Interviewer: The target is the bacterial ICEBs1 excisionase: MKGIFMNAKDVQDFLDVSRTTAYQIINDMNQDLLKLGYRVQRGKVNREYFMEKYCYKPTNAKEV

The starting binder is a nanobody of 121 residues: EVQLVESGGGLVQPGRSLTLSCAASGFTVSDYFMTWYRQAPGKQRELVAFIAGDFIFYADSVKGRFTISRDNAKNSIYLQMNSLRPEDTALYYCAATKFYADDDDSDVRYWGQGTQVTVSS

This is the structural model for those sequences.
Amino acid sequence: MKGIFMNAKDVQDFLDVSRTTAYQIINDMNQDLLKLGYRVQRGKVNREYFMEKYCYKPTNAKEV
Amino acid sequence: EVQLVESGGGLVQPGRSLTLSCAASGFTVSDYFMTWYRQAPGKQRELVAFIAGDFIFYADSVKGRFTISRDNAKNSIYLQMNSLRPEDTALYYCAATKFYADDDDSDVRYWGQGTQVTVSS
């Protein structure tokens, strides 16, 4: 079960990176999300905010 | 069928430039985390850069020297590598990852076969 947030360990597993790199990625993602008006927390990234902005583009009709 | 095909590798002298390409078929690159990795002999694989939507990340070791980009019309990503150093010598390969916020879904990842970059005098 995936949590609401991606923490450093989640990023390490997702992108196969070191812990240091994972924190760098989280920090960069959160800086972008702040500029877009999202609320952020240090050390983790809201999974749905990131997916909404950068990765996942769901449509109900296209799931099949 | 899903495929990722890398190209553009070669032998170059230090300080020179190279452009790598990763052509995708079977999926749309703009829907995925598109990542460049590299692996040198005897070393662990490392992330070099990724692009996801408008978000771009670079590893510290390549910041300012490498540029990742995406061409949606060609369904491809690129890695422009400038100021190459011997320590950049590695097999470079791309990957495509899509994950879902829903905890019932598994992340999807596809790998390319890689293109060799050798930086030597």

Where do they meet?

Designer: The site is mostly helical, with target residues F14, L15, I25, M29, F50 and Y54 forming a hydrophobic surface bordered by charged groups. The nanobody meets it with all three CDR loops and part of its framework. Numbering runs sequentially along each chain, without an antibody scheme. Every structure and outcome here is a computed prediction, not a measurement.

Interviewer: What does the binder edit A52D, in CDR2, do?

Designer: Predicted affinity decreases sharply. A52 only grazes target Y54, and with aspartate the binder has no reliable placement. The likely trouble is a larger, charged side chain beside a hydrophobic surface, where it would shed water with little in return. The starting design remains the parent, meaning the best so far and the base for the next edit.

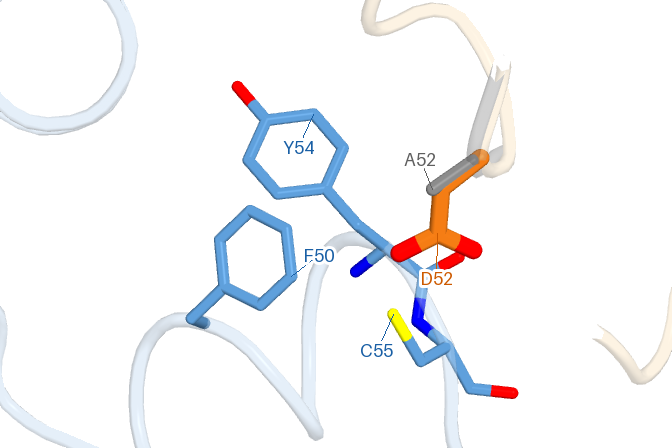
A52D is overlaid on the parent's pose near target F50, Y54 and C55, with the old side chain gray, the new one orange and target residues blue. Only one of the repeated predictions is pictured each time, with dashes for its possible hydrogen bonds; a bond that most other predictions lack is treated as absent in the text.

Interviewer: How about F57M, in the same loop?

Designer: That design scores far below the parent. Binder F57 lies along a target helix, against T21, Q24, I25 and D28, whereas the methionine design finds no convincing fit. Methionine is hydrophobic too, so I infer that the broad, rigid ring matters. F57 stays.

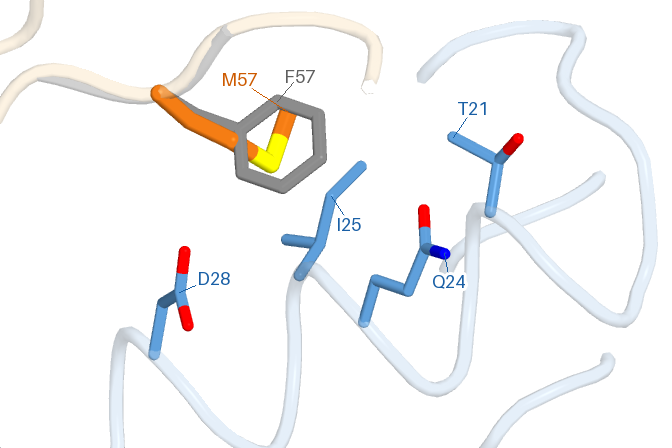
F57M is overlaid on the parent's pose beside target T21, Q24, I25 and D28.

Interviewer: And F33R, in CDR1?

Designer: It brings a large decrease in predicted affinity and is dropped. Binder F33 nestles against target F14, M29, F50 and C55, and with arginine the docking becomes uncertain. Those nonpolar neighbours probably offer nothing to compensate for burying a positive charge.

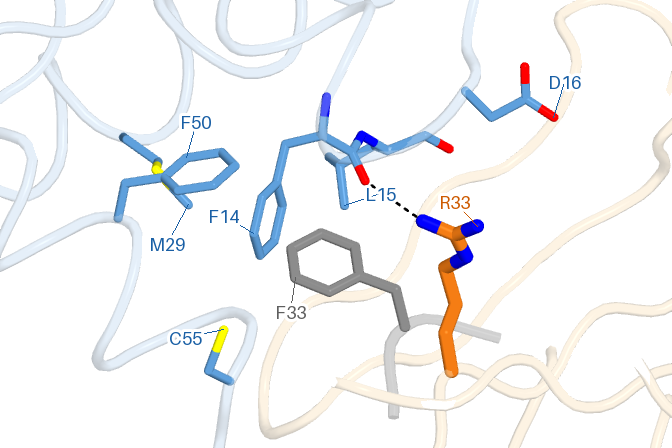
F33R is shown with target F14, L15, D16, M29, F50 and C55.

Interviewer: What happens with F55I, in CDR2?

Designer: The design scores far below the parent, so F55 is retained. Its ring spans target D28, M29, D32 and Y54, while no dependable complex emerges with isoleucine. A shorter, branched side chain may be unable to cover the same surface.

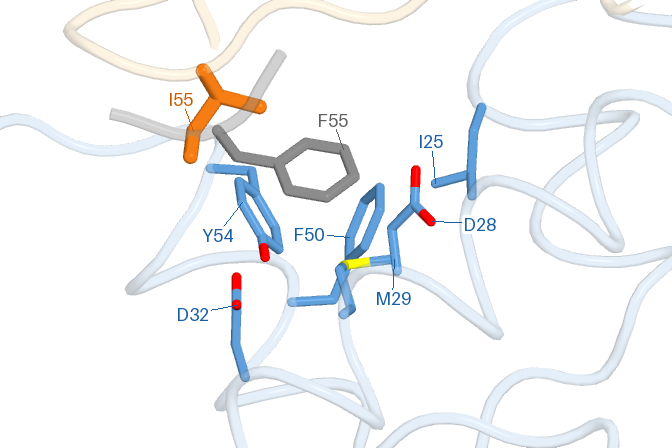
F55I appears among target I25, D28, M29, D32, F50 and Y54.

Interviewer: Back in CDR1, what about F33P?

Designer: Predicted affinity decreases steeply, and the parent stands. The ring that meets target F14, M29, F50 and C55 is gone, and the binder's position is unresolved. Proline fills less space and restricts the backbone, and either effect could contribute.

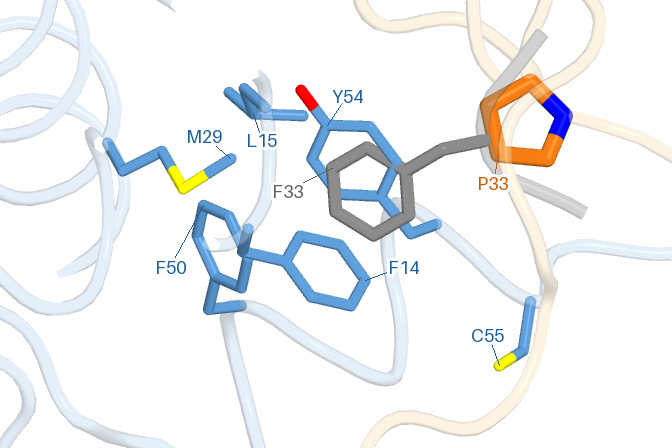
F33P is drawn with target F14, L15, M29, F50, Y54 and C55.

Interviewer: What does T97I do in CDR3?

Designer: Predicted affinity increases, and this design becomes the parent. Both threonine and isoleucine rest against target F14, so the partner is unchanged. Isoleucine keeps the branched shape but replaces the hydroxyl with an ethyl group, which plausibly suits an aromatic neighbour better.

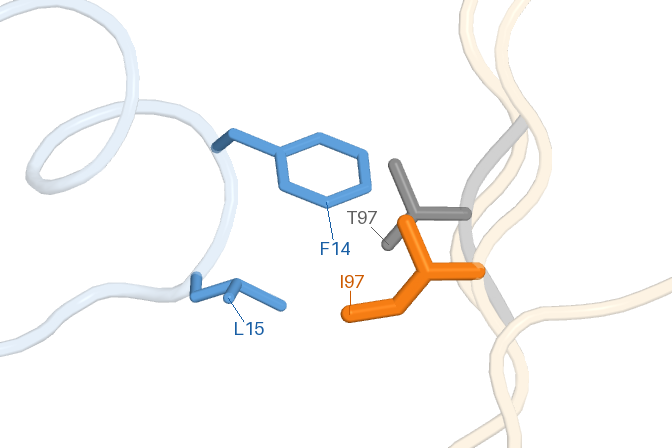
T97I is shown beside target F14 and L15.

Interviewer: And I97E at that position?

Designer: It scores far below the new parent, so I97 carries forward. Isoleucine's contact with target F14 gives way to a complex too uncertain to interpret. Taken together, the variants suggest a preference for nonpolar side chains, with polar threonine tolerated and a negative charge costly.

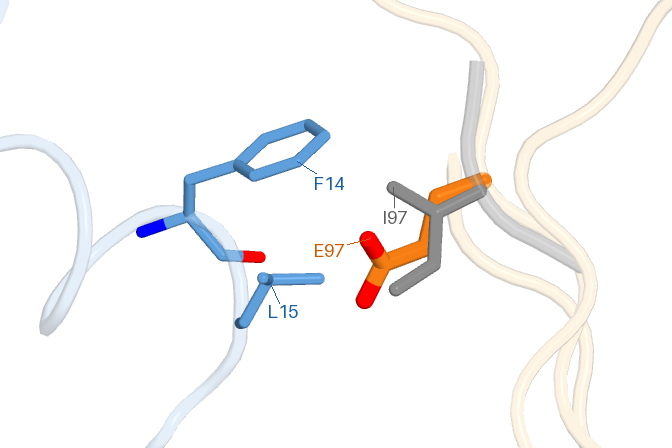
I97E is overlaid on the parent's pose next to target F14 and L15.

Interviewer: How does R109L, further along CDR3, fare?

Designer: There is a large decrease in predicted affinity. Binder R109 donates a hydrogen bond to the backbone of target F14, which leucine's side chain cannot do, and the edited binder has no clear placement. Arginine's reach and charge go too, so the bond may not be the whole explanation. R109 stays.

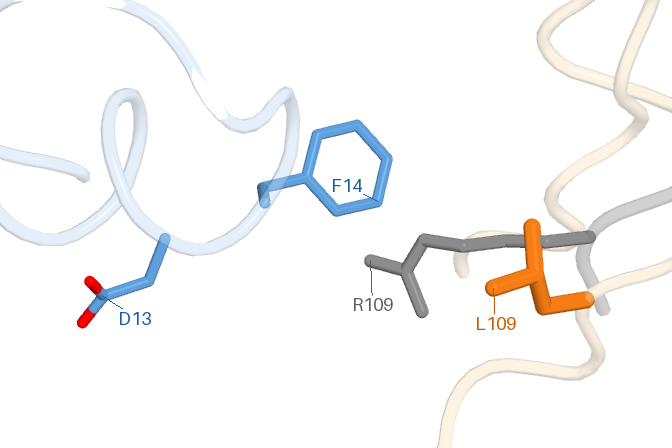
R109L appears with target D13 and F14.

Interviewer: What about Y100Q, also in CDR3?

Designer: It scores about level with the parent and is not kept. Binder Y100 makes a backbone hydrogen bond to target K2 and leans on target K62. Glutamine preserves the bond but loses the K62 contact, which suggests that the ring adds little.

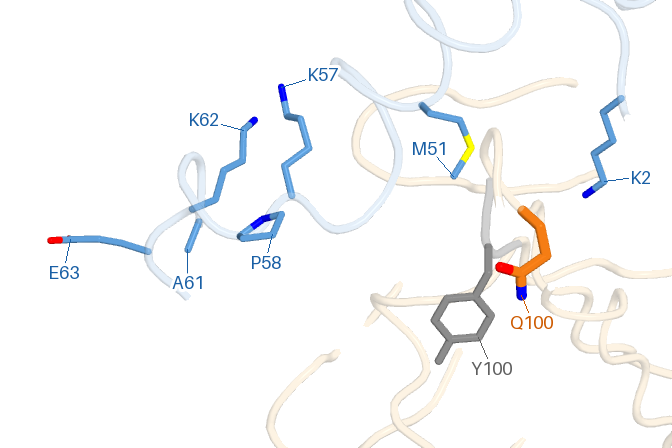
Y100Q is shown with target residues including K2, M51 and K62.

Interviewer: What comes of F50Y in the binder's CDR2?

Designer: Predicted affinity decreases greatly, so phenylalanine remains. Binder F50 sits against target L15, I25 and M29, but the tyrosine design yields no trustworthy arrangement. The only addition is a hydroxyl, which presumably lacks room or a hydrogen-bond partner among these side chains.

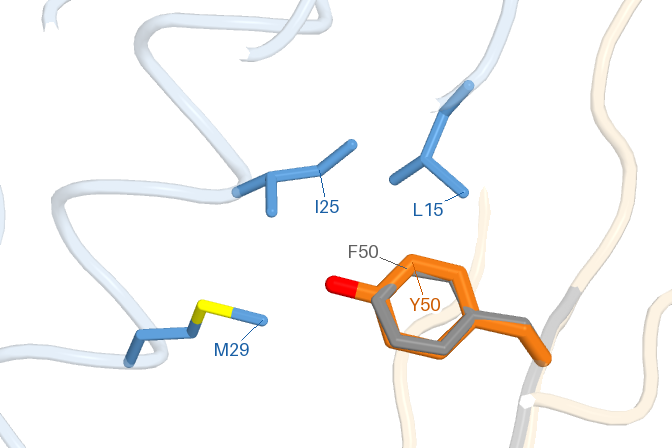
Binder F50Y is overlaid on the parent's pose against target L15, I25 and M29.

Interviewer: And T35V, in CDR1?

Designer: Predicted affinity is essentially unchanged, and T35 stays. Threonine and valine are similar in shape, and each just brushes target L15. With so little contact, trading a hydroxyl for a methyl probably buries little extra nonpolar surface.

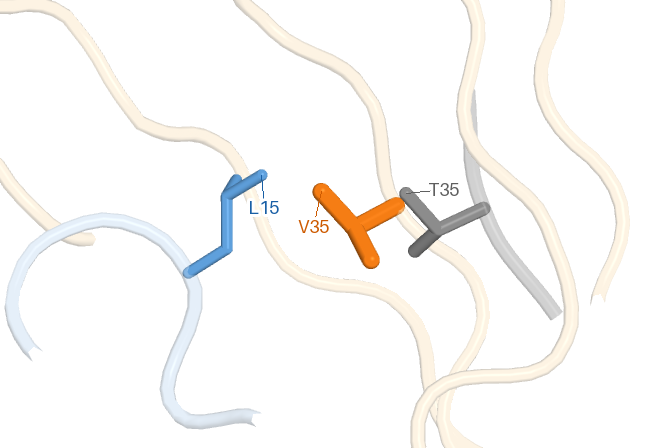
T35V is drawn beside target L15.

Interviewer: Returning to CDR3, what does Y100L do?

Designer: The design roughly ties with the parent, which keeps Y100. Leucine loses both the backbone bond to target K2 and the contact with K62, and only skims target M51. Neither of tyrosine's interactions seems essential, then.

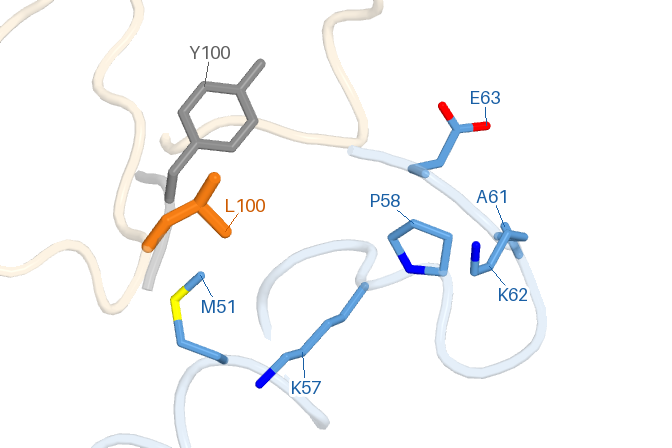
Y100L appears with target residues including M51, K57, P58 and K62.

Interviewer: How about S30E, in CDR1?

Designer: Predicted affinity holds steady, and the edit is left behind. Neither serine nor glutamate makes a lasting contact with the target. The position probably faces water, where an added charge is easily accommodated.

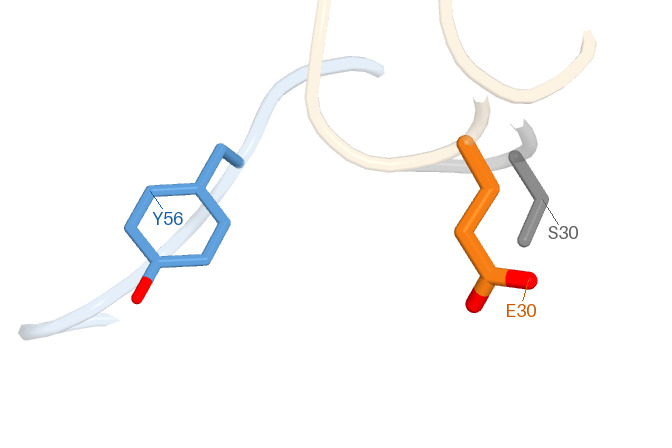
S30E is shown with target Y56.

Interviewer: And its neighbour, D31W?

Designer: This design scores above the parent and replaces it, carrying W31 along with I97. Aspartate has no persistent target contact, whereas tryptophan reaches target K57 and E63, toward the C-terminus. Its large ring can lie against the carbon portions of such side chains, so it likely extends the edge of the interface.

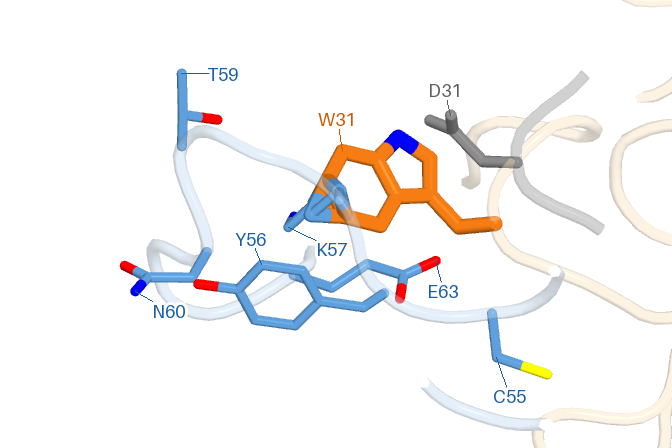
D31W is drawn with target residues including Y56, K57 and E63.

Interviewer: What does F55D do in CDR2?

Designer: Predicted affinity decreases heavily, and the edit is discarded. The ring against target D28, M29, D32 and Y54 is removed, and the binding geometry becomes uncertain. Target D28 and D32 may repel the new aspartate, but since isoleucine also fares badly, losing the ring is the simpler shared explanation.

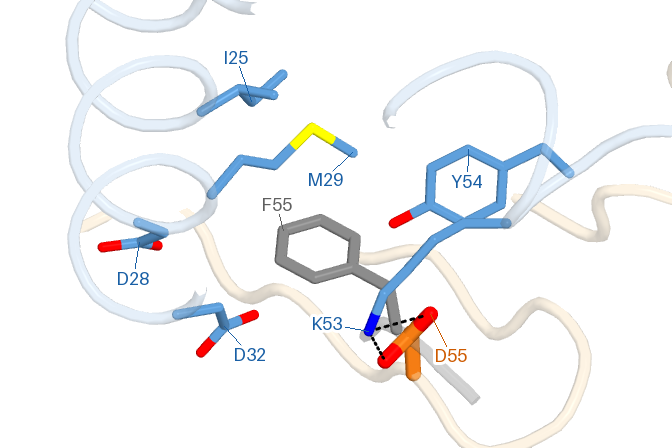
F55D appears among target I25, D28, M29, D32, K53 and Y54.

Interviewer: What about D107F, in CDR3?

Designer: Predicted affinity increases, and F107 joins W31 and I97 in the parent. Binder D107 forms a salt bridge with target K2 and touches target F14. Phenylalanine gives up the bridge and lies against target D13 and F14.

Nearby, binder D105 now meets target K2 and R47, though it also approaches the like charge of target D10, and binder F99 leaves R47. My inference is that nonpolar cover for F14 outweighs the salt bridge, although the loop's other shifts may contribute.

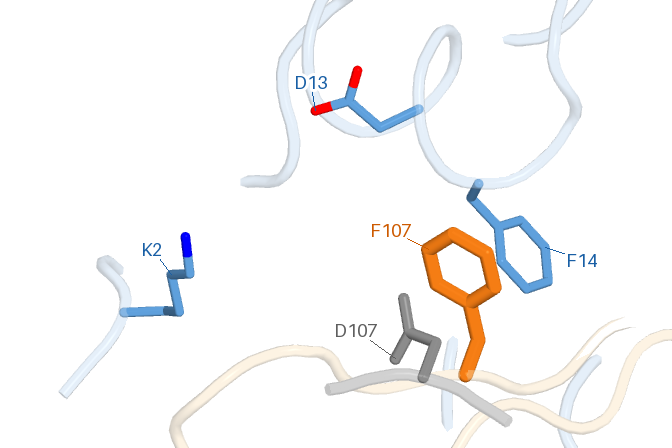
D107F is shown with target K2, D13 and F14.

Interviewer: How does F107I compare?

Designer: It scores about the same as the parent, so F107 stays. Isoleucine holds on to target F14 but not D13. Binder F33 gains target L15, binder D105 loses target R47, and binder R109 loses its hydrogen bond to the F14 backbone. That suggests the bond alone does not explain the cost of R109L.

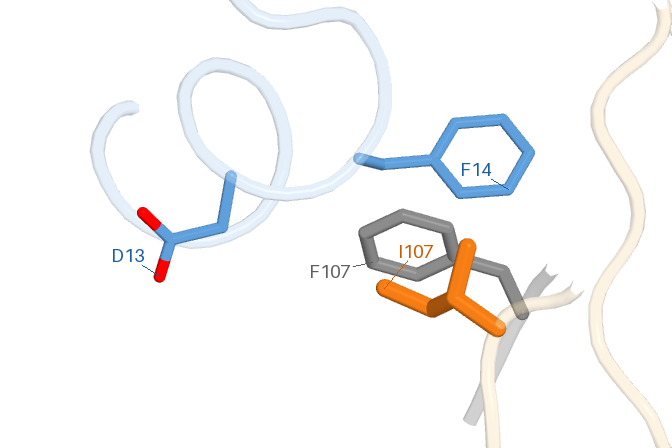
F107I is drawn beside target D13 and F14.

Interviewer: And F107V?

Designer: There is no appreciable change in predicted affinity, and the parent stands. Valine also keeps target F14 and loses D13. Binder A101 picks up target M51, while binder D105 parts from target D10 and R47. With phenylalanine, isoleucine and valine all comparable, nonpolar character appears to matter more here than size.

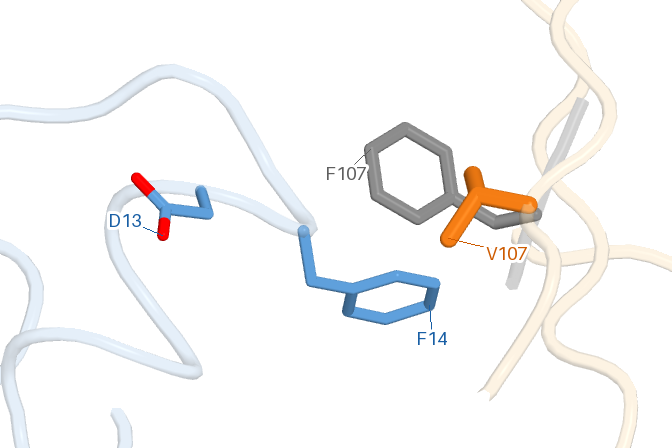
F107V appears next to target D13 and F14.

Interviewer: Which design is best overall?

Designer: It is the one combining D31W, T97I and D107F: EVQLVESGGGLVQPGRSLTLSCAASGFTVSWYFMTWYRQAPGKQRELVAFIAGDFIFYADSVKGRFTISRDNAKNSIYLQMNSLRPEDTALYYCAAIKFYADDDDSFVRYWGQGTQVTVSS

It scores far above the start, with moderate confidence in the predicted interface. Binder I97 touches target F14 and L15, and binder D105 forms a salt bridge with target R47. Binder W31 now rests on target Y56 and P58 instead of K57 and E63, so its exact partners are uncertain.

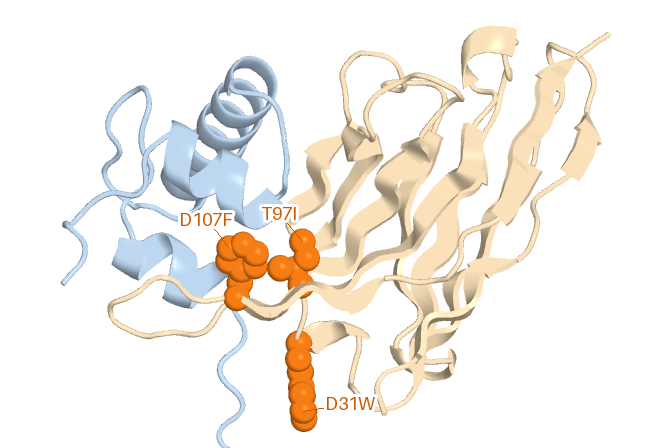
The whole final complex shows the target in pale blue and the binder in pale orange, with side chains that differ from the start as orange spheres.

Interviewer: So what does this target want from a binder?

Designer: The predictions favor an aromatic core, with binder F33, F50, F55 and F57 covering the helical surface around target F14, L15, I25 and M29. Phenylalanine beats every replacement tried at those positions, even methionine at 57, isoleucine at 55 and tyrosine at 50.

They also favor nonpolar side chains around target F14, with isoleucine at binder 97 and phenylalanine, isoleucine or valine at 107. Tryptophan at binder 31 is preferred at the edge, as is arginine at 109. Binder F99 and the framework residues Y37, R45, L47 and D60 contact the target in both the starting and final models, though no edit tests them. Binder positions 30, 35 and 100 are indifferent to the edits tried.

The predictions argue against charge in or beside the hydrophobic patch, whether arginine at binder 33 or an acid at 52, 55 or 97. They likewise disfavor proline at 33, and any assumption that one hydrophobic side chain can stand in for another in the core.